The target is CO073_04015, a UPF0235 family protein from the Parcubacteria group. Its binding site centres on a strand and adjoining loop rich in acidic residues, flanked by lysines and an aromatic patch on a helix.

Target sequence: MPKKIIEIKVIPRSKENKVIEEGDNKLKVKLTAPPVDNKANFALVDILAEHYQVRRGQIAIISGVKDRNKKVQIEL

The starting binder is an antibody Fv: VH: QVQLKQSDAELVKPGASVKISCKASGYKSRNSLLHWVKQKPEQGLDWIGYIDIEDPTTKYNEKFKDKVTLTADKSSSTASMHLNSLTSEDSAVYFCKRRVLFIQYWGQGTTLTVSS VL: DILMTQSHKFMSTSVGDRVSITCKASQDVNGFLAWYQQKPGRSPKVLIYSPSPRLTGVPDRFTGSGSGTDFTLTISNVQSEDLTDYFCQQSLDSSQTFGVGTKLELK

Modelled complex:
């Protein structure tokens, strides 16, 4: 199964959780979660799983764990 | 269902300006970016730019940066493309389009004819 | 910008034939490639995305394939309603680019 690598820019402490697709490979994700490492990343994985209609285990942050600019691998 | 309804065809004179609108309707707005594309016969499709309807942020193809201004009204879910200083090279069909999870939704197109 | 090239502007075929339309990207698009059908006076209609899944309602005679920079739309058992325009689009990023299209005509 080919895996896709998606570029994510996270905007924490937003008024709402929202996914903005700038391209198939590039998303801007607004999170209400505070910018505390684990909380923002857990919320990101949850939102992406819902967006792509996949299980959480199909999503991995492969770079930028502590950075707002992340690369995420997704099994589609 | 996601639907994009564009304003009617326009016939205008060179030098004039025109506004072409696109209203997004349907179940709900899942991706707030609305893209614009120009199609001339036998010249293919040119991406013009996008606007975020809910948080007006724009990105333009440099080719169109001086010709086009994109605006949006969040309350009506309507985006507008303003073309200035019209010439015959602006005669084309203009489409708005939206993406939702790899799927592309297109408006019906607005034909612009610039005639001396 | 990512240049999308369709080498044939026109292709002649017959009903019942198998035809392949090609699209080449100037750089790797990570499979983010869509195929459109466009009939005269109508808006483009998505057939295939990423680069093989068909949209619901698209007949299985339409097949998308390829990887890297080289992609192909294959139409098996061509029907008369298939004799129209086809073009590709890279969907990798927000700066969308399109092939100029290939018109499929009756031989």
């Amino acid at each position: 199964m080919p895996k896709k690598i998606i570029e994510i820019k996270v905007i924490p402490r937003s008024k709402e959780n929202k996914v903005i697709e700038e391209g198939d490979n590039k998303l801007k994700v607004k999170l209400t979660a505070p910018p505390v490492d684990n909380k923002a990343n857990f919320a990101l994985v949850d939102i992406l799983a819902e967006h792509y209609q996949v299980r959480r285990g199909q999503i991995a942050i492969i770079s930028g764990v502590k950075d707002r600019n992340k690369k995420v691998q997704i099994e589609l | 269902q996601v639907q994009l309804k564009q304003s009617d065809a326009e016939l205008v004179k060179p030098g004039a300006s025109v506004k072409i609108s696109c209203k997004a309707s349907g179940y709900k707005s899942r991706n707030s970016l609305l893209h614009w594309v120009k199609q001339k016969p036998e010249q293919g499709l040119d991406w013009i730019g996008y606007i975020d309807i809910e948080d007006p942020t724009t990105k333009y193809n440099e080719k169109f940066k001086d010709k086009v201004t994109l605006t949006a009204d969040k309350s009506s879910s309507t985006a507008s493309m303003h073309l200035n200083s019209l010439t015959s090279e602006d005669s084309a069909v203009y489409f708005c389009k939206r993406r939702v999870l790899f799927i592309q939704y297109w408006g019906q197109g607005t034909t612009l004819t610039v005639s001396s | 910008d990512i240049l999308m090239t369709q080498s044939h502007k026109f292709m002649s075929t017959s009903v019942g034939d198998r035809v392949s339309i090609t699209c080449k990207a100037s750089q790797d698009v990570n499979g983010f490639l869509a195929w459109y059908q466009q009939k005269p006076g109508r808006s483009p209609k998505v057939l295939i995305y990423s680069p093989s899944p068909r949209l619901t309602g698209v007949p299985d005679r339409f097949t998308g394939s390829g990887s890297g920079t080289d992609f192909t739309l294959t139409i098996s058992n061509v029907q008369s309603e298939d004799l129209t325009d086809y073009f590709c689009q890279q969907s990798l990023d927000s700066s969308q680019t399109f092939g100029v299209g290939t018109k499929l005509e009756l031989k």

All structures and binding outcomes here come from computation, and none has been measured. Numbering is sequential along each chain. Binder residues are marked heavy or light, and the others belong to the target. Each design is compared with the reference, the best design so far.

## Design 1: heavy 100

What happens when heavy Val100, in CDR-H3, is mutated to Phe?

Prediction: Predicted affinity increases greatly. The valine only grazes target Glu21, whereas the phenylalanine rests against His51 on the helix. Elsewhere, heavy Tyr50 gains a hydrogen bond to Glu22, and heavy Arg99 stops packing against Glu21. The larger ring probably reaches a surface that valine cannot. This design becomes the reference.

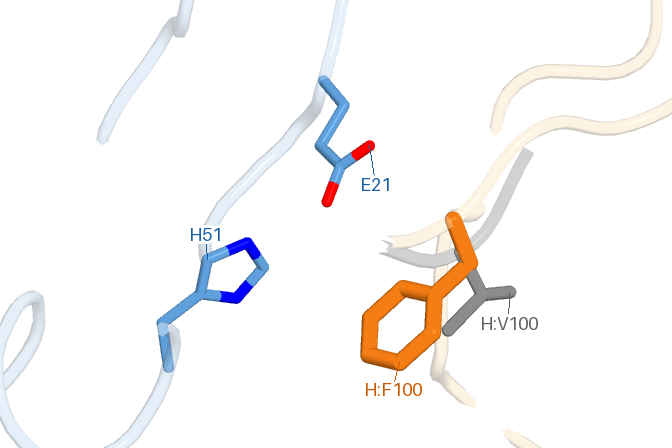
Heavy Val100 to Phe, with the old side chain in gray, the new one in orange, and target Glu21 and His51 in blue. In every panel, a dashed line is a polar contact in that particular model; the text counts only contacts that most of the models share.

## Design 2: heavy 31

How does heavy Asn31 to Gly, in CDR-H1, fare?

Prediction: The design is far inferior by the score. Asparagine lies against target Glu21 and hydrogen bonds to its backbone, while glycine merely brushes Val19 and Glu21. Heavy Arg99 and Phe102 gain some packing, but heavy Tyr50 loses its bond to Glu22. Removing the amide likely releases an anchor on the strand, and asparagine stays.

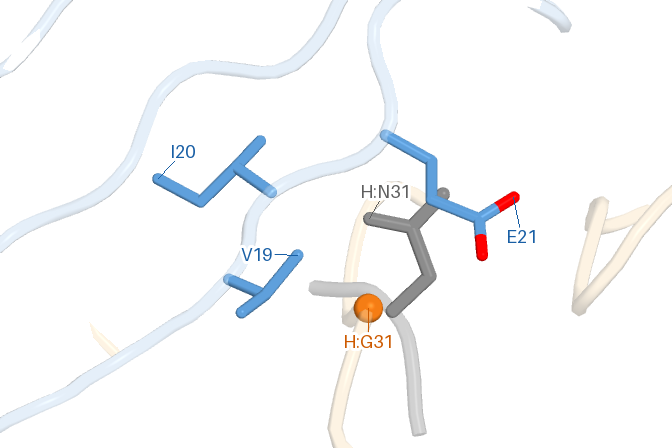
Heavy Asn31 to Gly, beside target Val19, Ile20 and Glu21.

## Design 3: light 93

Light Asp93 to Glu lengthens a CDR-L3 side chain by one carbon. What follows?

Prediction: The predicted effect is strongly negative. Either acid makes only glancing contact with target Glu22 and Gly23, so direct contacts explain little. However, light Leu92 loses its backbone hydrogen bond with Asn25, and heavy Tyr50 its bond to Glu22, suggesting a disturbed loop fit. The reference stands.

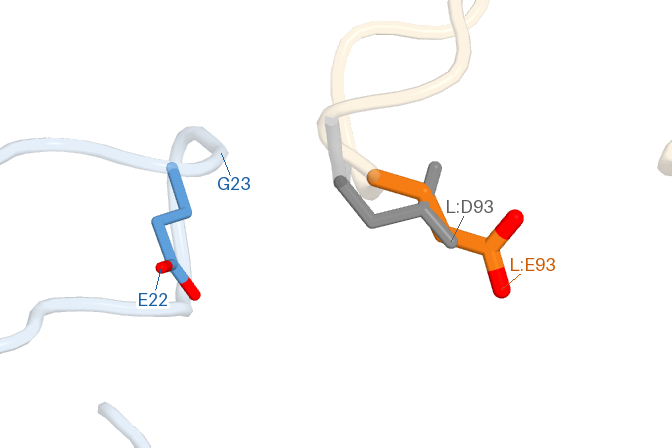
Light Asp93 to Glu, near target Glu22 and Gly23.

## Design 4: heavy 101

What does heavy Leu101 to Val do in CDR-H3?

Prediction: Predicted affinity is lower. Both residues hydrogen bond to target Glu21 through their backbone and sit against His51 and Tyr52. Heavy Arg99 gains packing with Glu21 but loses a hydrogen bond to the Gly23 backbone. The shorter valine may fill the aromatic patch less fully, though the contacts do not settle this. Leucine is retained.

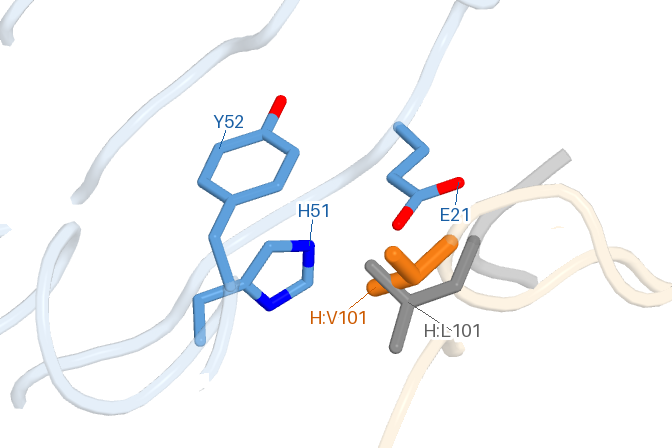
Heavy Leu101 to Val, with target Glu21, His51 and Tyr52.

## Design 5: heavy 99

And what of heavy Arg99 to Val, in the same loop?

Prediction: This mutation is predicted to diminish binding sharply. Arginine forms salt bridges with target Glu21 and Asp24, hydrogen bonds to the Gly23 backbone, and lies along Gly23 and Asp24. With valine, the binder cannot be placed reliably. A short, uncharged side chain presumably leaves both acids without their partner, and the mutation is dropped.

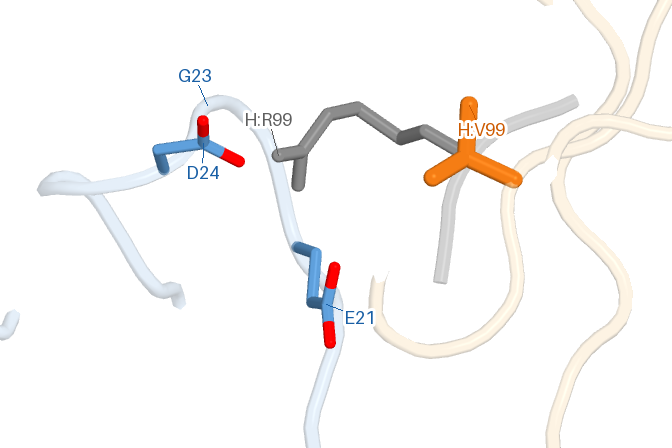
Heavy Arg99 to Val, laid onto the reference pose, with target Glu21, Gly23 and Asp24.

## Design 6: light 92

How does the interface respond to light Leu92 to Tyr, in CDR-L3?

Prediction: The mutation is predicted to boost binding. Tyrosine keeps leucine's backbone hydrogen bonds with target Asp24 and Asn25 and its packing against Asn25, while adding a hydrogen bond to Glu7 and contact with Lys26. Light Asn30 gains a bond to Asn25, although heavy Arg99 loses its bond to Gly23. A ring tipped with a hydroxyl seems well suited to this polar surface. The new reference carries both heavy Phe100 and light Tyr92.

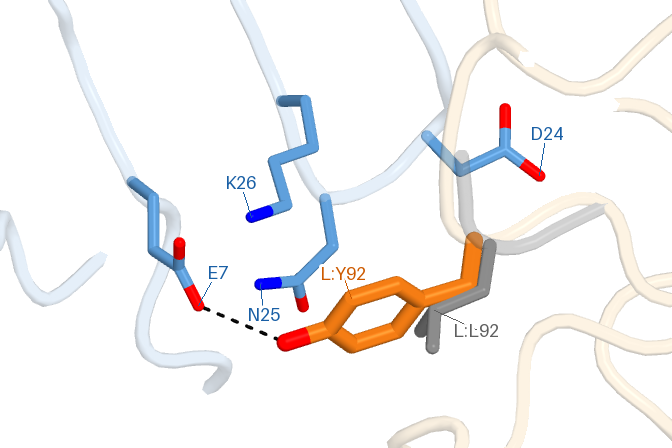
Light Leu92 to Tyr, among target Glu7, Asp24, Asn25 and Lys26.

## Design 7: light 31

What comes of light Gly31 to Asp, in CDR-L1?

Prediction: Predicted affinity decreases steeply. Glycine just skims target Lys4, and the aspartate design yields no dependable pose. An acid could in principle pair with that lysine, but the loop may need glycine's small size or backbone freedom. Glycine remains.

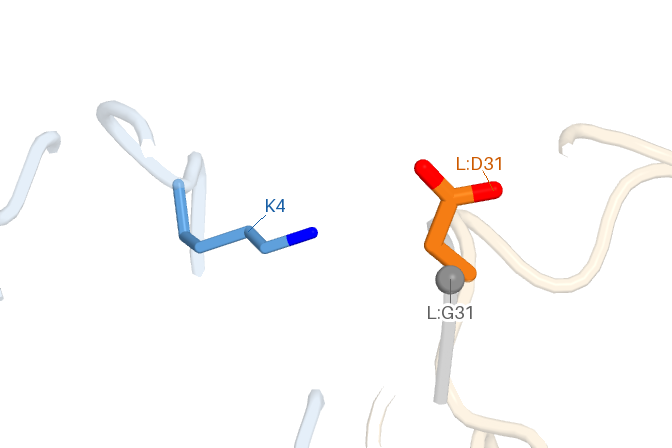
Light Gly31 to Asp, laid onto the reference pose, near target Lys4.

## Design 8: heavy 101

Heavy Leu101 to Arg adds a positive charge to CDR-H3. What is the result?

Prediction: By the score, this design is much inferior. Leucine's contacts with target Glu21, His51 and Tyr52 give way to a hydrogen bond to the Tyr52 backbone, and the binder moves. Heavy Tyr27 and Phe100 now meet Gln53, and heavy Arg30 pairs with Glu50. Meanwhile, heavy Asn31 and Ser32 lose their hydrogen bonds to Glu21 and Lys18, and heavy Leu33 leaves Ile20. The long, charged side chain apparently fits poorly in leucine's place and is not kept.

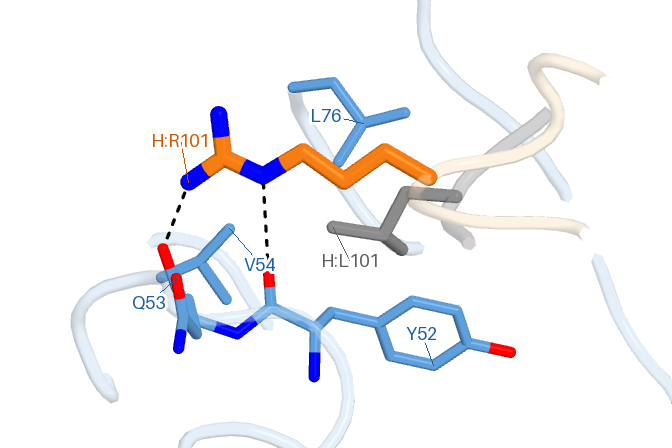
Heavy Leu101 to Arg, with the old binder laid onto the new pose, by target Tyr52, Gln53, Val54 and Leu76.

## Design 9: light 53

What should we expect from light Pro53 to Phe, in CDR-L2?

Prediction: Predicted affinity is far lower. Proline has no lasting contact with the target, yet the mutant has no trustworthy pose. The contacts offer no explanation, though proline's rigidity may help shape the loop. The reference is unchanged.

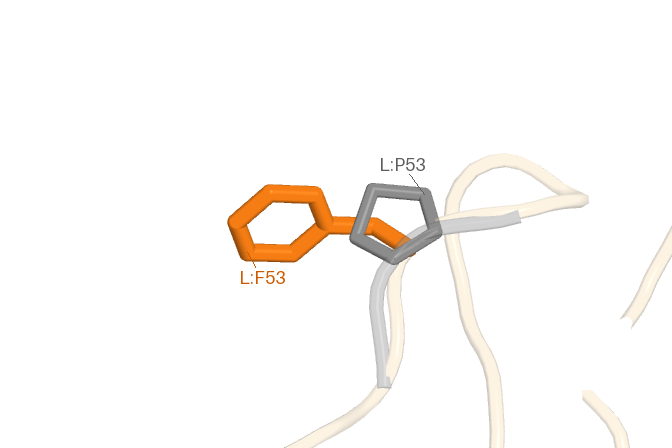
Light Pro53 to Phe, laid onto the reference pose, with no target residue close enough to draw.

## Design 10: light 93

Light Asp93 to Asn keeps the size and removes the charge. How does it compare?

Prediction: The predicted effect is large and negative. In the current reference, aspartate leans against target Lys26, while asparagine leaves the binder's placement uncertain. The charge may complement that lysine or help organize CDR-L3, although no salt bridge is modelled. Aspartate stays.

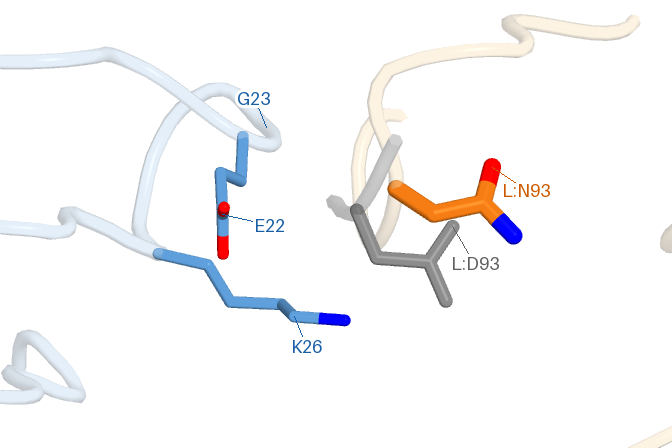
Light Asp93 to Asn, with target Glu22, Gly23 and Lys26.

## Design 11: heavy 33

Where does heavy Leu33 to Asp, in CDR-H1, lead?

Prediction: Predicted affinity decreases greatly. Leucine nestles against target Ile20 and Glu22, and no reliable complex emerges with aspartate. The mutation probably sacrifices hydrophobic contact with the isoleucine while putting a negative charge beside the glutamate. It is discarded.

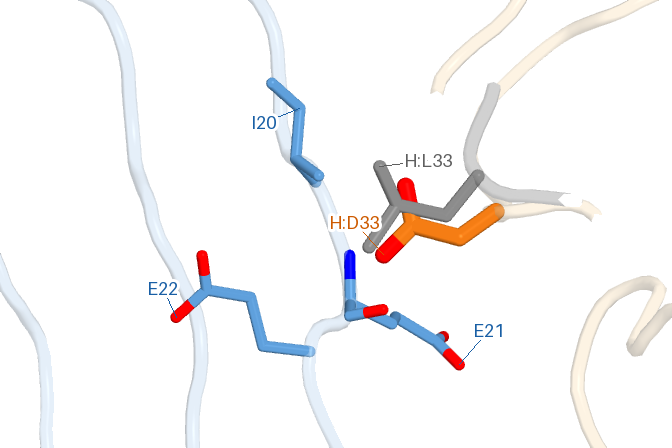
Heavy Leu33 to Asp, laid onto the reference pose, with target Ile20, Glu21 and Glu22.

## Design 12: heavy 56

Heavy Pro56 to Gly exchanges a rigid CDR-H2 residue for a flexible one. What happens?

Prediction: Predicted affinity is about the same. Neither residue touches the target consistently, and the interface seems not to depend on stiffness here. With no clear gain, the reference keeps proline.

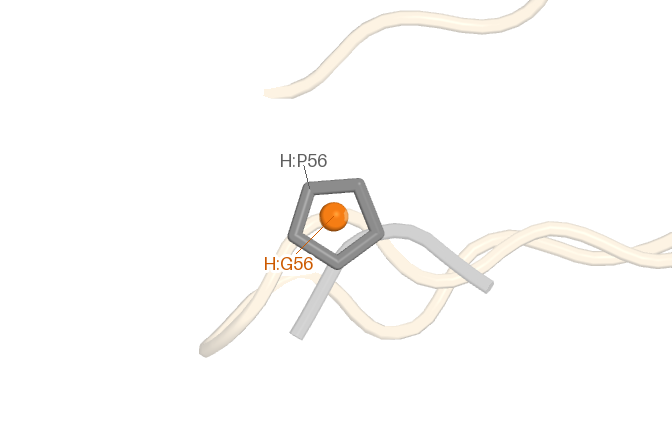
Heavy Pro56 to Gly, with no target residue near enough to show.

## Design 13: light 93

How does light Asp93 to Phe, which brings in an aromatic ring, perform?

Prediction: It is predicted to diminish binding severely. Aspartate rests against target Lys26, whereas the phenylalanine design finds no convincing position. Since glutamate and asparagine also fare poorly, this spot likely favors short length and negative charge together. The mutation is set aside.

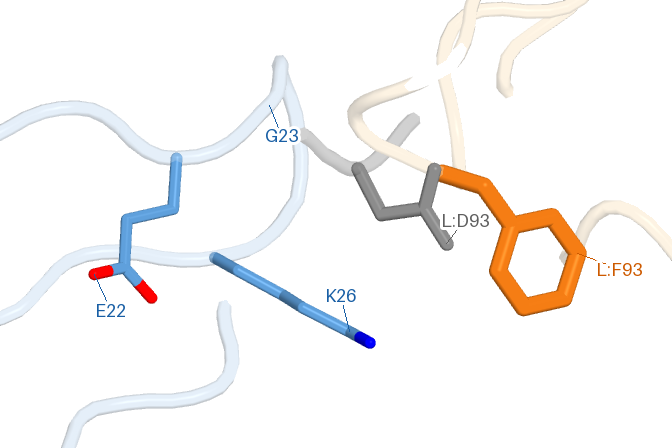
Light Asp93 to Phe, beside target Glu22, Gly23 and Lys26.

## Design 14: heavy 101

What is the effect of heavy Leu101 to His?

Prediction: The predicted effect is strongly negative. Like arginine, histidine trades leucine's contacts for a hydrogen bond to the backbone of target Tyr52, and the binder shifts. Heavy Asp55 gains a salt bridge with Lys18 and heavy Leu33 meets Glu21, but heavy Asn31 and Ser32 lose their hold on the strand. Together, the three replacements suggest a need for a nonpolar side chain with leucine's reach. Leucine remains.

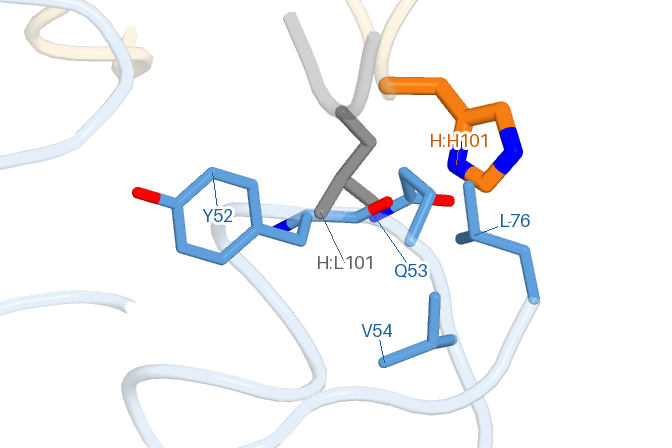
Heavy Leu101 to His, with the old binder laid onto the new pose, by target Tyr52, Gln53, Val54 and Leu76.

## Design 15: light 30

What does light Asn30 to Ser change in CDR-L1?

Prediction: Predicted affinity is much lower. Asparagine hydrogen bonds to target Lys4 through its own backbone, and also to the Ile5 backbone and to Asn25. Serine scarcely reaches Lys4. Light Tyr92 gains a bond to Asn25 but loses its contacts with Glu7 and Lys26. Serine is probably too short to sustain this network, and the reference stands.

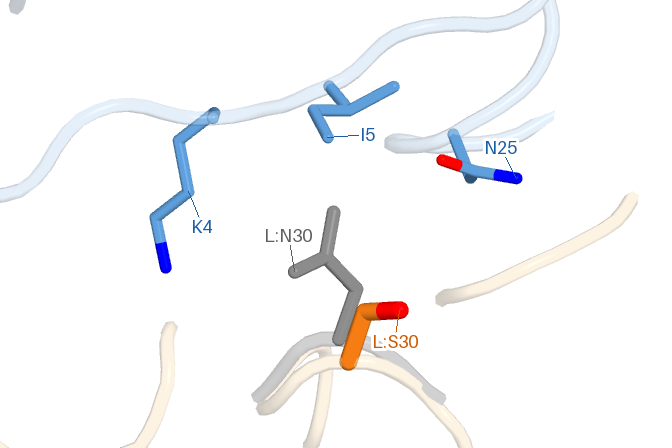
Light Asn30 to Ser, with target Lys4, Ile5 and Asn25.

## What the target wants

The best design combines heavy Val100 to Phe with light Leu92 to Tyr, and its predicted affinity is far higher than that of the start.

Final sequence: VH: QVQLKQSDAELVKPGASVKISCKASGYKSRNSLLHWVKQKPEQGLDWIGYIDIEDPTTKYNEKFKDKVTLTADKSSSTASMHLNSLTSEDSAVYFCKRRFLFIQYWGQGTTLTVSS VL: DILMTQSHKFMSTSVGDRVSITCKASQDVNGFLAWYQQKPGRSPKVLIYSPSPRLTGVPDRFTGSGSGTDFTLTISNVQSEDLTDYFCQQSYDSSQTFGVGTKLELK

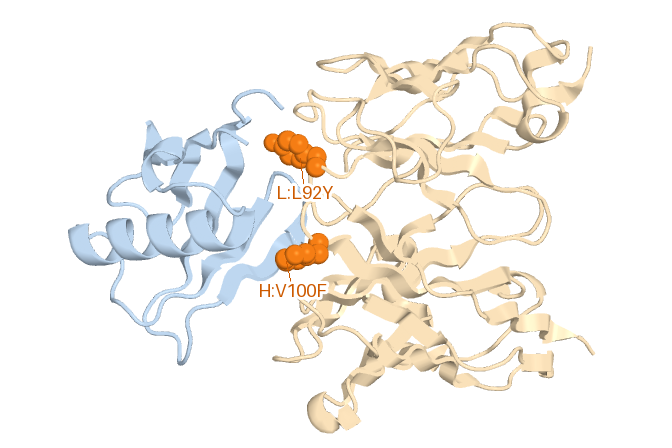
The final complex, with the target pale blue, the binder pale orange, and heavy Phe100 and light Tyr92 as orange spheres.

The predictions favor a binder that grips the acidic stretch from target Glu21 to Asp24 and covers its flanks. At the centre, they favor a long, positive side chain at heavy 99, an amide at heavy 31 and a hydrophobic residue at heavy 33, alongside backbone hydrogen bonds from light 91, 92 and 94. Against the helix, they prefer an aromatic ring at heavy 100 and leucine at heavy 101. On the other flank, they favor light Tyr92 reaching Glu7 and Lys26, supported by the amide of light Asn30 and the short acid of light Asp93.

The predictions argue against shortening either asparagine, placing an acid at heavy 33, or making heavy 101 smaller or polar. They also favor keeping light Gly31 and Pro53, which shows that a residue with little target contact is not necessarily free to change.